Interface edits in a minibinder against 6-carboxy-5,6,7,8-tetrahydropterin synthase

The target was 6-carboxy-5,6,7,8-tetrahydropterin synthase from Bacteroidota.

Target sequence: MIRLTKIFTFETAHALWGYDGKCKNIHGHSYKLYVTIKGNPLEDLNHKKNGMVMDFGDLKSIIKKLIIDPLDHAILLNVNSKHKELGEKLLLEGHKVVFTPYQPTCENMLLDFASKISSQLPEPIVLAKLKLFETETSYGEWILEDQ

Starting binder: GHHSEEEQDRFIDELIEVLDNTKGRSPEAKLEAMKEVVREARRRGEIDREFLEDMLEFLDFLEDIRRRRNQ

Backbone model:
Amino acid sequence: MIRLTKIFTFETAHALWGYDGKCKNIHGHSYKLYVTIKGNPLEDLNHKKNGMVMDFGDLKSIIKKLIIDPLDHAILLNVNSKHKELGEKLLLEGHKVVFTPYQPTCENMLLDFASKISSQLPEPIVLAKLKLFETETSYGEWILEDQ
Amino acid sequence: GHHSEEEQDRFIDELIEVLDNTKGRSPEAKLEAMKEVVREARRRGEIDREFLEDMLEFLDFLEDIRRRRNQ
Repeated sequence: MIRLTKIFTFETAHALWGYDGKCKNIHGHSYKLYVTIKGNPLEDLNHKKNGMVMDFGDLKSIIKKLIIDPLDHAILLNVNSKHKELGEKLLLEGHKVVFTPYQPTCENMLLDFASKISSQLPEPIVLAKLKLFETETSYGEWILEDQ
Repeated sequence: GHHSEEEQDRFIDELIEVLDNTKGRSPEAKLEAMKEVVREARRRGEIDREFLEDMLEFLDFLEDIRRRRNQ
């Protein structure tokens, strides 16, 4: 088994409004996402992708469509936030607002990303790990073996 | 932050009201009007300072990403 990693960046703000009486902050982040897949290199001399686990261009296209393009330059808001109305007004004003069915923490974003990516990878390729930096010095990980 | 949730809720309602009162203005003018409400609340000292600084940072982020989208 070989692991391959591709790195992506996107900029989004998350708003954690409606937290249990302790104010939670709104932060804009330049996120860095490491996507690690695993599989065996294809052994088919007649295949144009012979010797590859997966073409990095194909991986790029999947991750951009599922994760990067929807979230880049977006504001993430919990759809259950009591301040949802401000989010709806911002959306009507032409801001890119994405309502999530969960509190958009690094941890919950990783769980969501793992679910979406795993459902779209071609068999027998599997998602092995995600690493999501929300700052230069802070990151969370999703690891297949921990599931 | 030990400010009441009610004070923060009322402040969010003020920001929503600014958006309603600036209908038809440019996106930049709307964002500036919202920032001025936050700055005034900061000068009055009536709401948690950390919350207000986070709101200014958020509004700055909105302005920055809008400018970059228009390139």

Nothing was measured experimentally; all structures and binding effects are computational predictions.

The first mutant was E5L/I12S/D54M. Binder E5 had salt-bridged target K82, I12 had packed against target H83 and L86, and D54 had hydrogen-bonded to target N25. All told, it was predicted to bind far more weakly than the start. No reliable pose emerged, perhaps because two polar links and a hydrophobic contact were given up together.

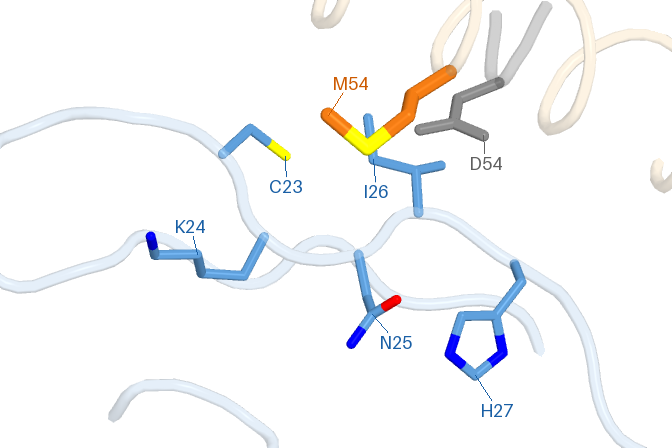
D54M near target K24, N25 and I26, with the old side chain gray, the new one orange and target residues blue. These views use one predicted model apiece and draw its polar contacts as dashes; some don't hold up in repeat predictions, and the text doesn't count them.

In I12V/K30F/F61Y/R68H, I12 had touched target H83 and L86, F61 had lain on T12 and A13, and K30 and R68 had salt-bridged E93 and E11. Relative to the incumbent, still the starting design, the edits greatly weakened the predicted association. The mutant could not be placed confidently. Removing two positive partners of target glutamates was a plausible cause.

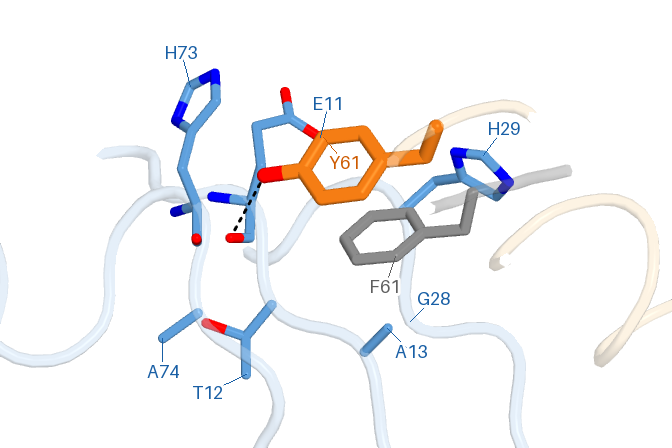
F61Y beside target E11, T12, A13 and H73.

M55F/F58V/F61H changed three residues on the binder's third helix, which had contacted target W17 (from M55), I26, I75 and L90 (from F58), and T12 and A13 (from F61). Its modelled hold on the target was much looser. The pose was uncertain, and valine and histidine probably offered too little hydrophobic surface.

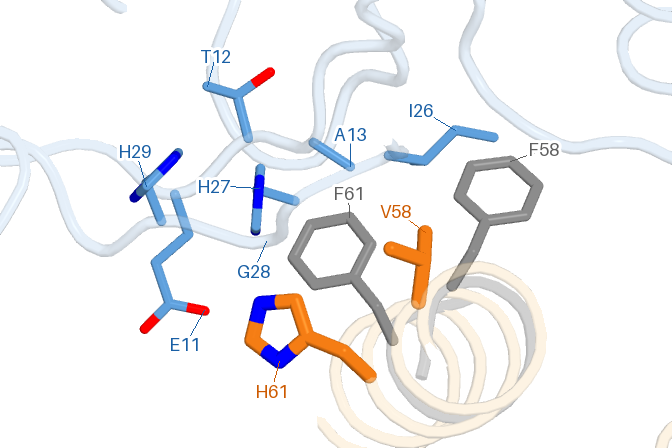
F58V/F61H near target T12, A13, I26 and H29.

Next came L19W/M55E/F58M/I65V. L19 had only grazed target L86, K89, L90 and E93, M55 had rested on W17, F58 on I26, I75 and L90, and I65 on H73. Predicted affinity was far higher, and this mutant became the incumbent. In a shifted pose, W19 packed against target K89, L90 and E93, E55 hydrogen-bonded to H83, M58 kept I75, and V65 kept H73. Binder E5 and D9 traded their K82 salt bridges for contacts with target W17, and Q8 bonded to the G18 backbone. Flexible methionine and the new polar link may have let the helices seat better, though no edit was isolated.

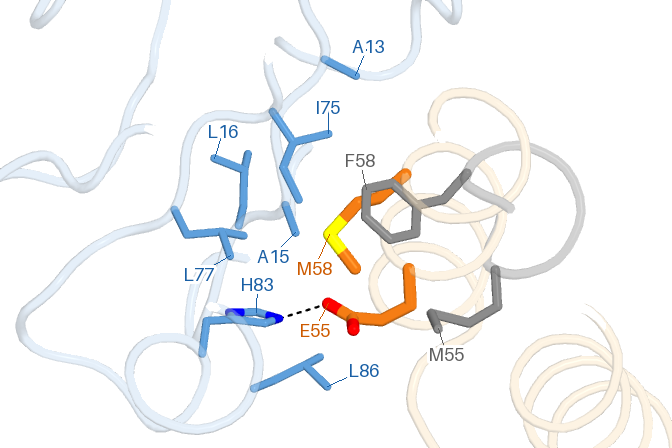
F58M/M55E with target L16, I75, L77 and H83.

E5Y/L31V/E50F replaced residues that had touched target W17, H95 and G21, respectively. Overall, the mutant was predicted to bind much more weakly. It had no dependable pose. Shortening L31, or putting a greasy ring at 50 beside a polar target loop, could have been responsible.

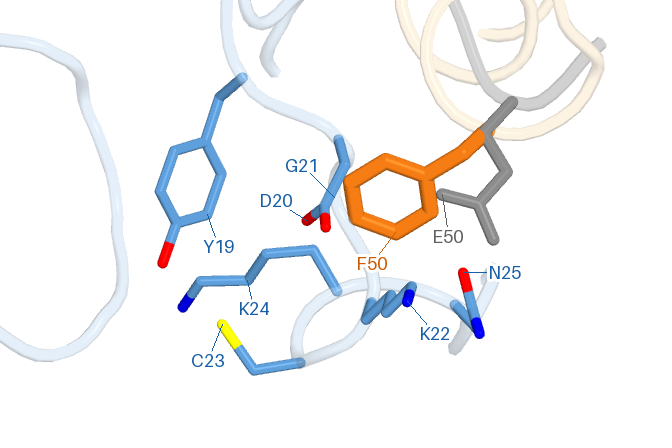
E50F by target Y19, D20 and G21, with the mutant laid onto the earlier pose.

In W19N/E57S/R66H, W19 had covered target K89, L90 and E93, E57 had met H29, and R66 had met H95. The edits sharply weakened the computed association relative to the incumbent. The binder docked differently, with N19 hydrogen-bonded to target Q120, and S57 and H66 just brushing H47 and E123. Losing hydrophobic bulk at 19 may have helped dislodge it.

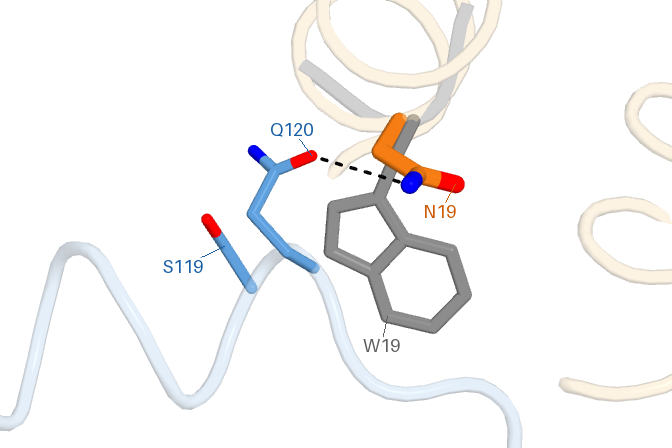
W19N near target S119 and Q120, with the old binder laid onto the new pose.

D9E/E50D/E57G/R68E followed. D9 had hydrogen-bonded to target W17 and touched K82, E50 and E57 had contacted G21 and H29, and R68 had salt-bridged E11. Judged against the incumbent, the predicted hold was far looser. No trustworthy pose was found. Glycine tends to destabilize helices, and E68 would probably have repelled target E11.

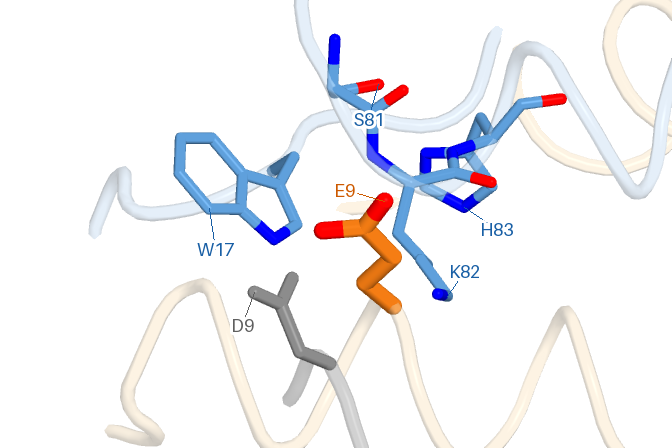
D9E near target W17 and K82, with the mutant laid onto the earlier pose.

In E5Y/I16N/E57S, the old residues had packed against target W17 (E5), E85 and L86 (I16), and H29 (E57). Computed affinity was much lower. Placement was unreliable, and polar asparagine seemed a poor partner for target L86, although both accompanying edits had also appeared in weaker mutants.

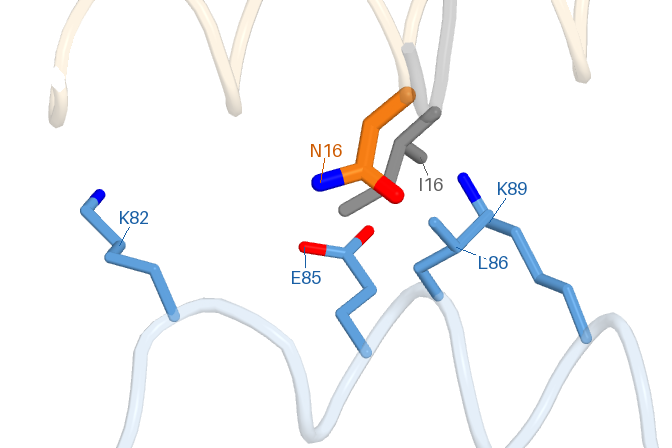
I16N facing target E85, L86 and K89.

E5W/D54M/F61Y altered E5, which lay on target W17, D54, which skimmed H14 and L16, and F61, which sat among E11, T12, A13, H29, H73, A74 and I75. On balance, it was predicted to bind about as well as the incumbent and was not kept. W5 touched target W17 and G18, M54 reached L16 and Y19, and Y61 hydrogen-bonded to E11 while retaining most ring contacts. Binder D9 stopped packing on W17, so gains and losses may have cancelled. D54M and F61Y were evidently tolerable here, despite their earlier appearances in weaker mutants.

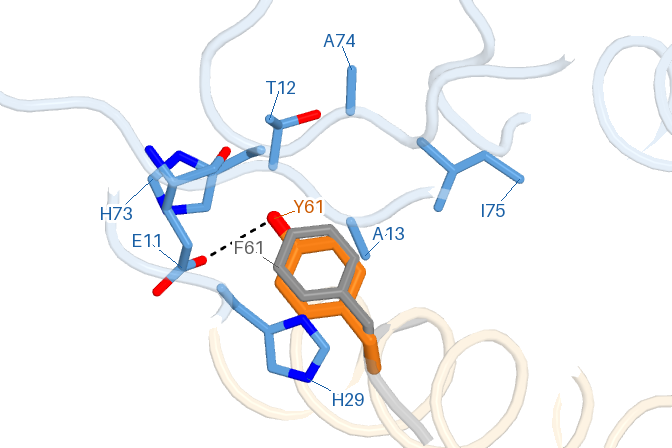
F61Y among target E11, H29, H73 and I75.

In H2N/Q8L/I12Y/M58A, H2 had no lasting contact, Q8 had bonded to the target's G18 backbone, I12 had touched K82, H83 and L86, and M58 had touched I75. The edits greatly weakened the modelled association. The pose was unresolved. Leucine's side chain could not have kept the hydrogen bond, and alanine likely left a gap at target I75.

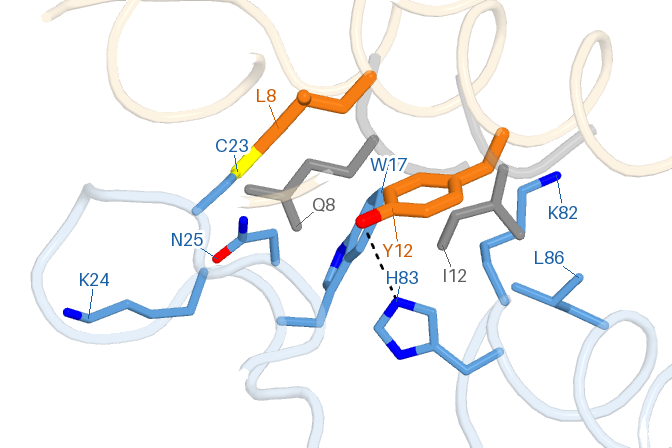
I12Y/Q8L near target W17, K82, H83 and L86.

K30H/L31I/E57L/M58F changed K30, in marginal contact with target E93, and three residues resting on H95, H29 and I75, respectively. Its predicted hold was much looser than the incumbent's. No convincing pose emerged. Phenylalanine at 58 had fitted the original pose but may have crowded the shifted one, though the other edits could equally have been responsible.

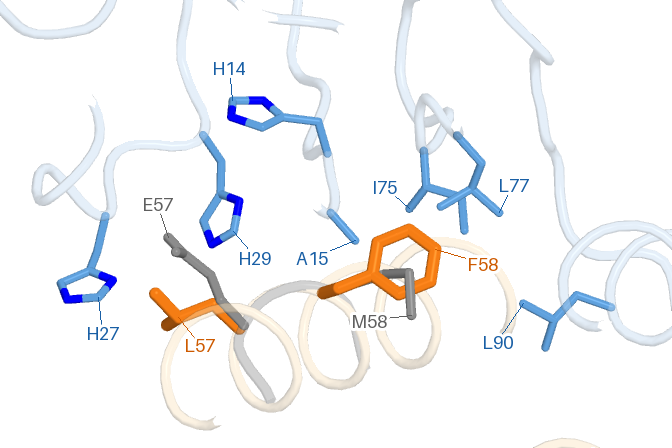
M58F/E57L near target H29, I75 and L90, with the mutant laid onto the earlier pose.

In E5S/I16T/F61A/L62D, E5 had touched target W17, I16 had touched E85 and L86, F61 had spanned the site from E11 to H73 and I75, and L62 had met I75, L90 and H95. Expected affinity fell steeply. The mutant lacked a credible pose, plausibly because it removed a well-packed ring and put a charge against hydrophobic residues.

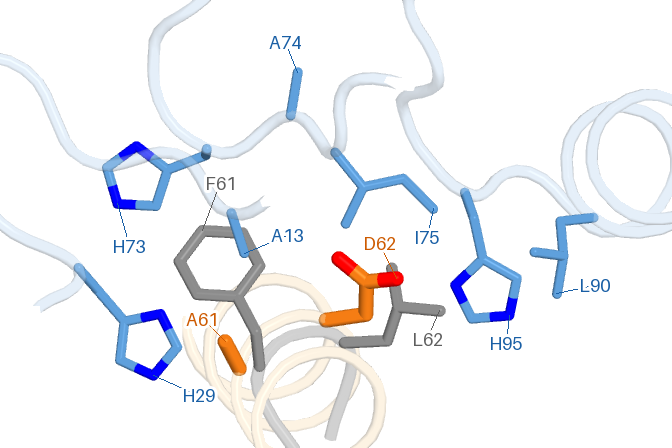
F61A/L62D near target H73, I75 and L90, with the mutant laid onto the earlier pose.

W19L/E50D/D54L changed W19, on target K89, L90 and E93, E50, on G21, and D54, hardly reaching H14 and L16. All told, it was predicted to bind more strongly and became the incumbent. L19 kept only target E93, D50 met Y19, and L54 nestled against L16, Y19, C23 and I26. Binder Q8 and I12 gained target W17 and L15 gained L86, while E5's contact and D9's hydrogen bond with W17 disappeared. Filling a hydrophobic patch from position 54 was the likeliest benefit, though it was not tested alone. Tryptophan at 19 was apparently dispensable.

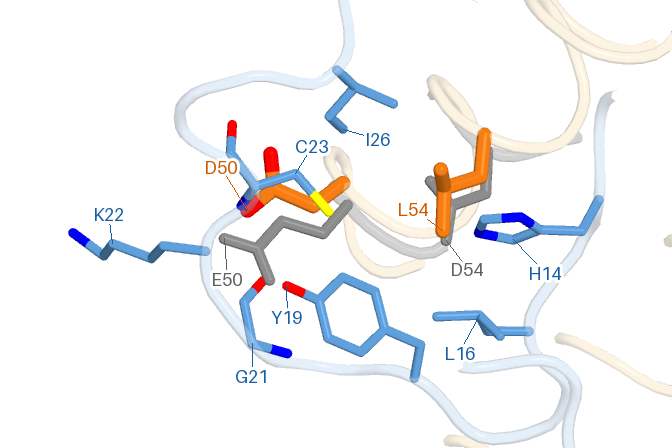
E50D/D54L against target L16, Y19, C23 and I26.

In R25M/D48S/L52A, only loop residue D48 had a steady contact, with target D20. Relative to the incumbent, the edits greatly weakened the predicted association. None of the new residues held a contact, the pose shifted, and binder L31 and M34 lost target H95 and L90. The edited residues' contacts hardly explained so large a drop; the binder's own fold may have suffered.

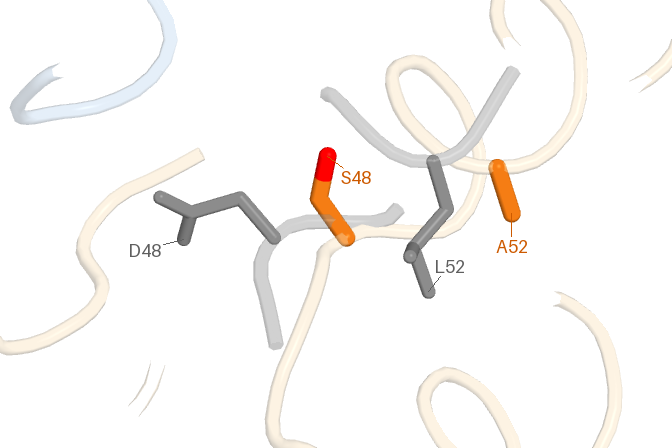
D48S/L52A, with the old binder laid onto the new pose and no target residue near enough to draw.

D48R/D50A/L54Y/F61L replaced the residues touching target D20 and Y19, the leucine on L16, Y19, C23 and I26, and the ring between A13 and H73. The modelled hold was far looser. The pose was indeterminate. Tyrosine may have been too large at 54 and leucine too small at 61.

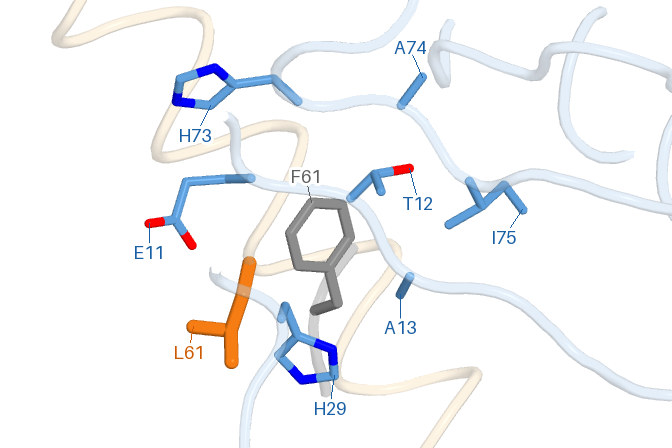
F61L near target A13, H29 and H73, with the mutant laid onto the earlier pose.

In L15V/D50E/L54I/R68I, L15 had contacted target L86, D50 had contacted Y19, L54 had filled the patch around L16, and R68 had grazed H73. Predicted affinity was far below the incumbent's. No pose was well supported. Three edits introduced beta-branched residues, which suit helices less well and may have spoiled the packing.

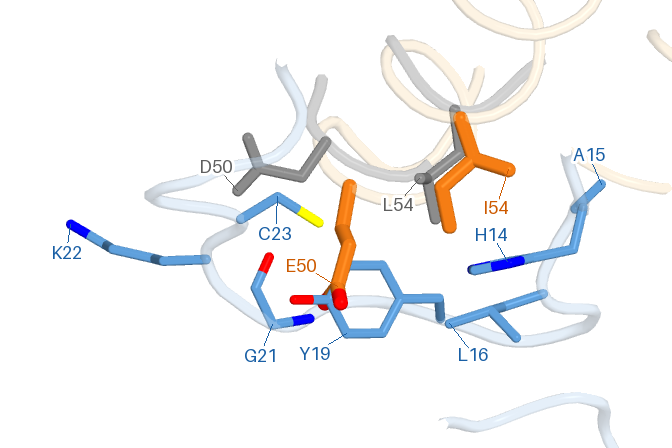
L54I/D50E near target L16, Y19 and C23, with the mutant laid onto the earlier pose.

The best design was therefore the W19L/E50D/D54L mutant, which differed from the start by E50D/D54L/M55E/F58M/I65V. It had a confidently modelled interface and was predicted to bind far more strongly than the start.

Final binder: GHHSEEEQDRFIDELIEVLDNTKGRSPEAKLEAMKEVVREARRRGEIDRDFLELELEMLDFLEDVRRRRNQ

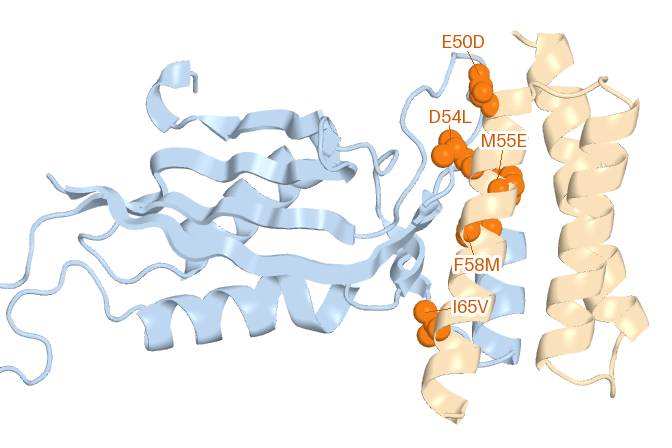
The final complex, with the target pale blue, the binder pale orange and side chains that differ from the start as orange spheres.

For this target, the predictions favored a hydrophobic face on the binder's third helix: leucine at 54 against target L16, Y19, C23 and I26, methionine at 58 on I75, phenylalanine or possibly tyrosine at 61 between A13 and H73, leucine at 62 against I75 and L90, and valine at 65 on H73. On the first helix, they favored aliphatic residues at 12, 15 and 16 around target L86, and a hydrophobic residue at 19. Polar partners completed the interface: binder Q8 with the target's G18 and Y19 backbone, E55 with H83, D9 and D13 with K82, D20 with K89, and K30 with E93.

The predictions argued against small or polar replacements in that hydrophobic face, tyrosine or isoleucine at 54, glycine within a helix, and assuming that residues without target contacts are free to change. Every mutant combined several edits, so these single-position preferences remain inferences.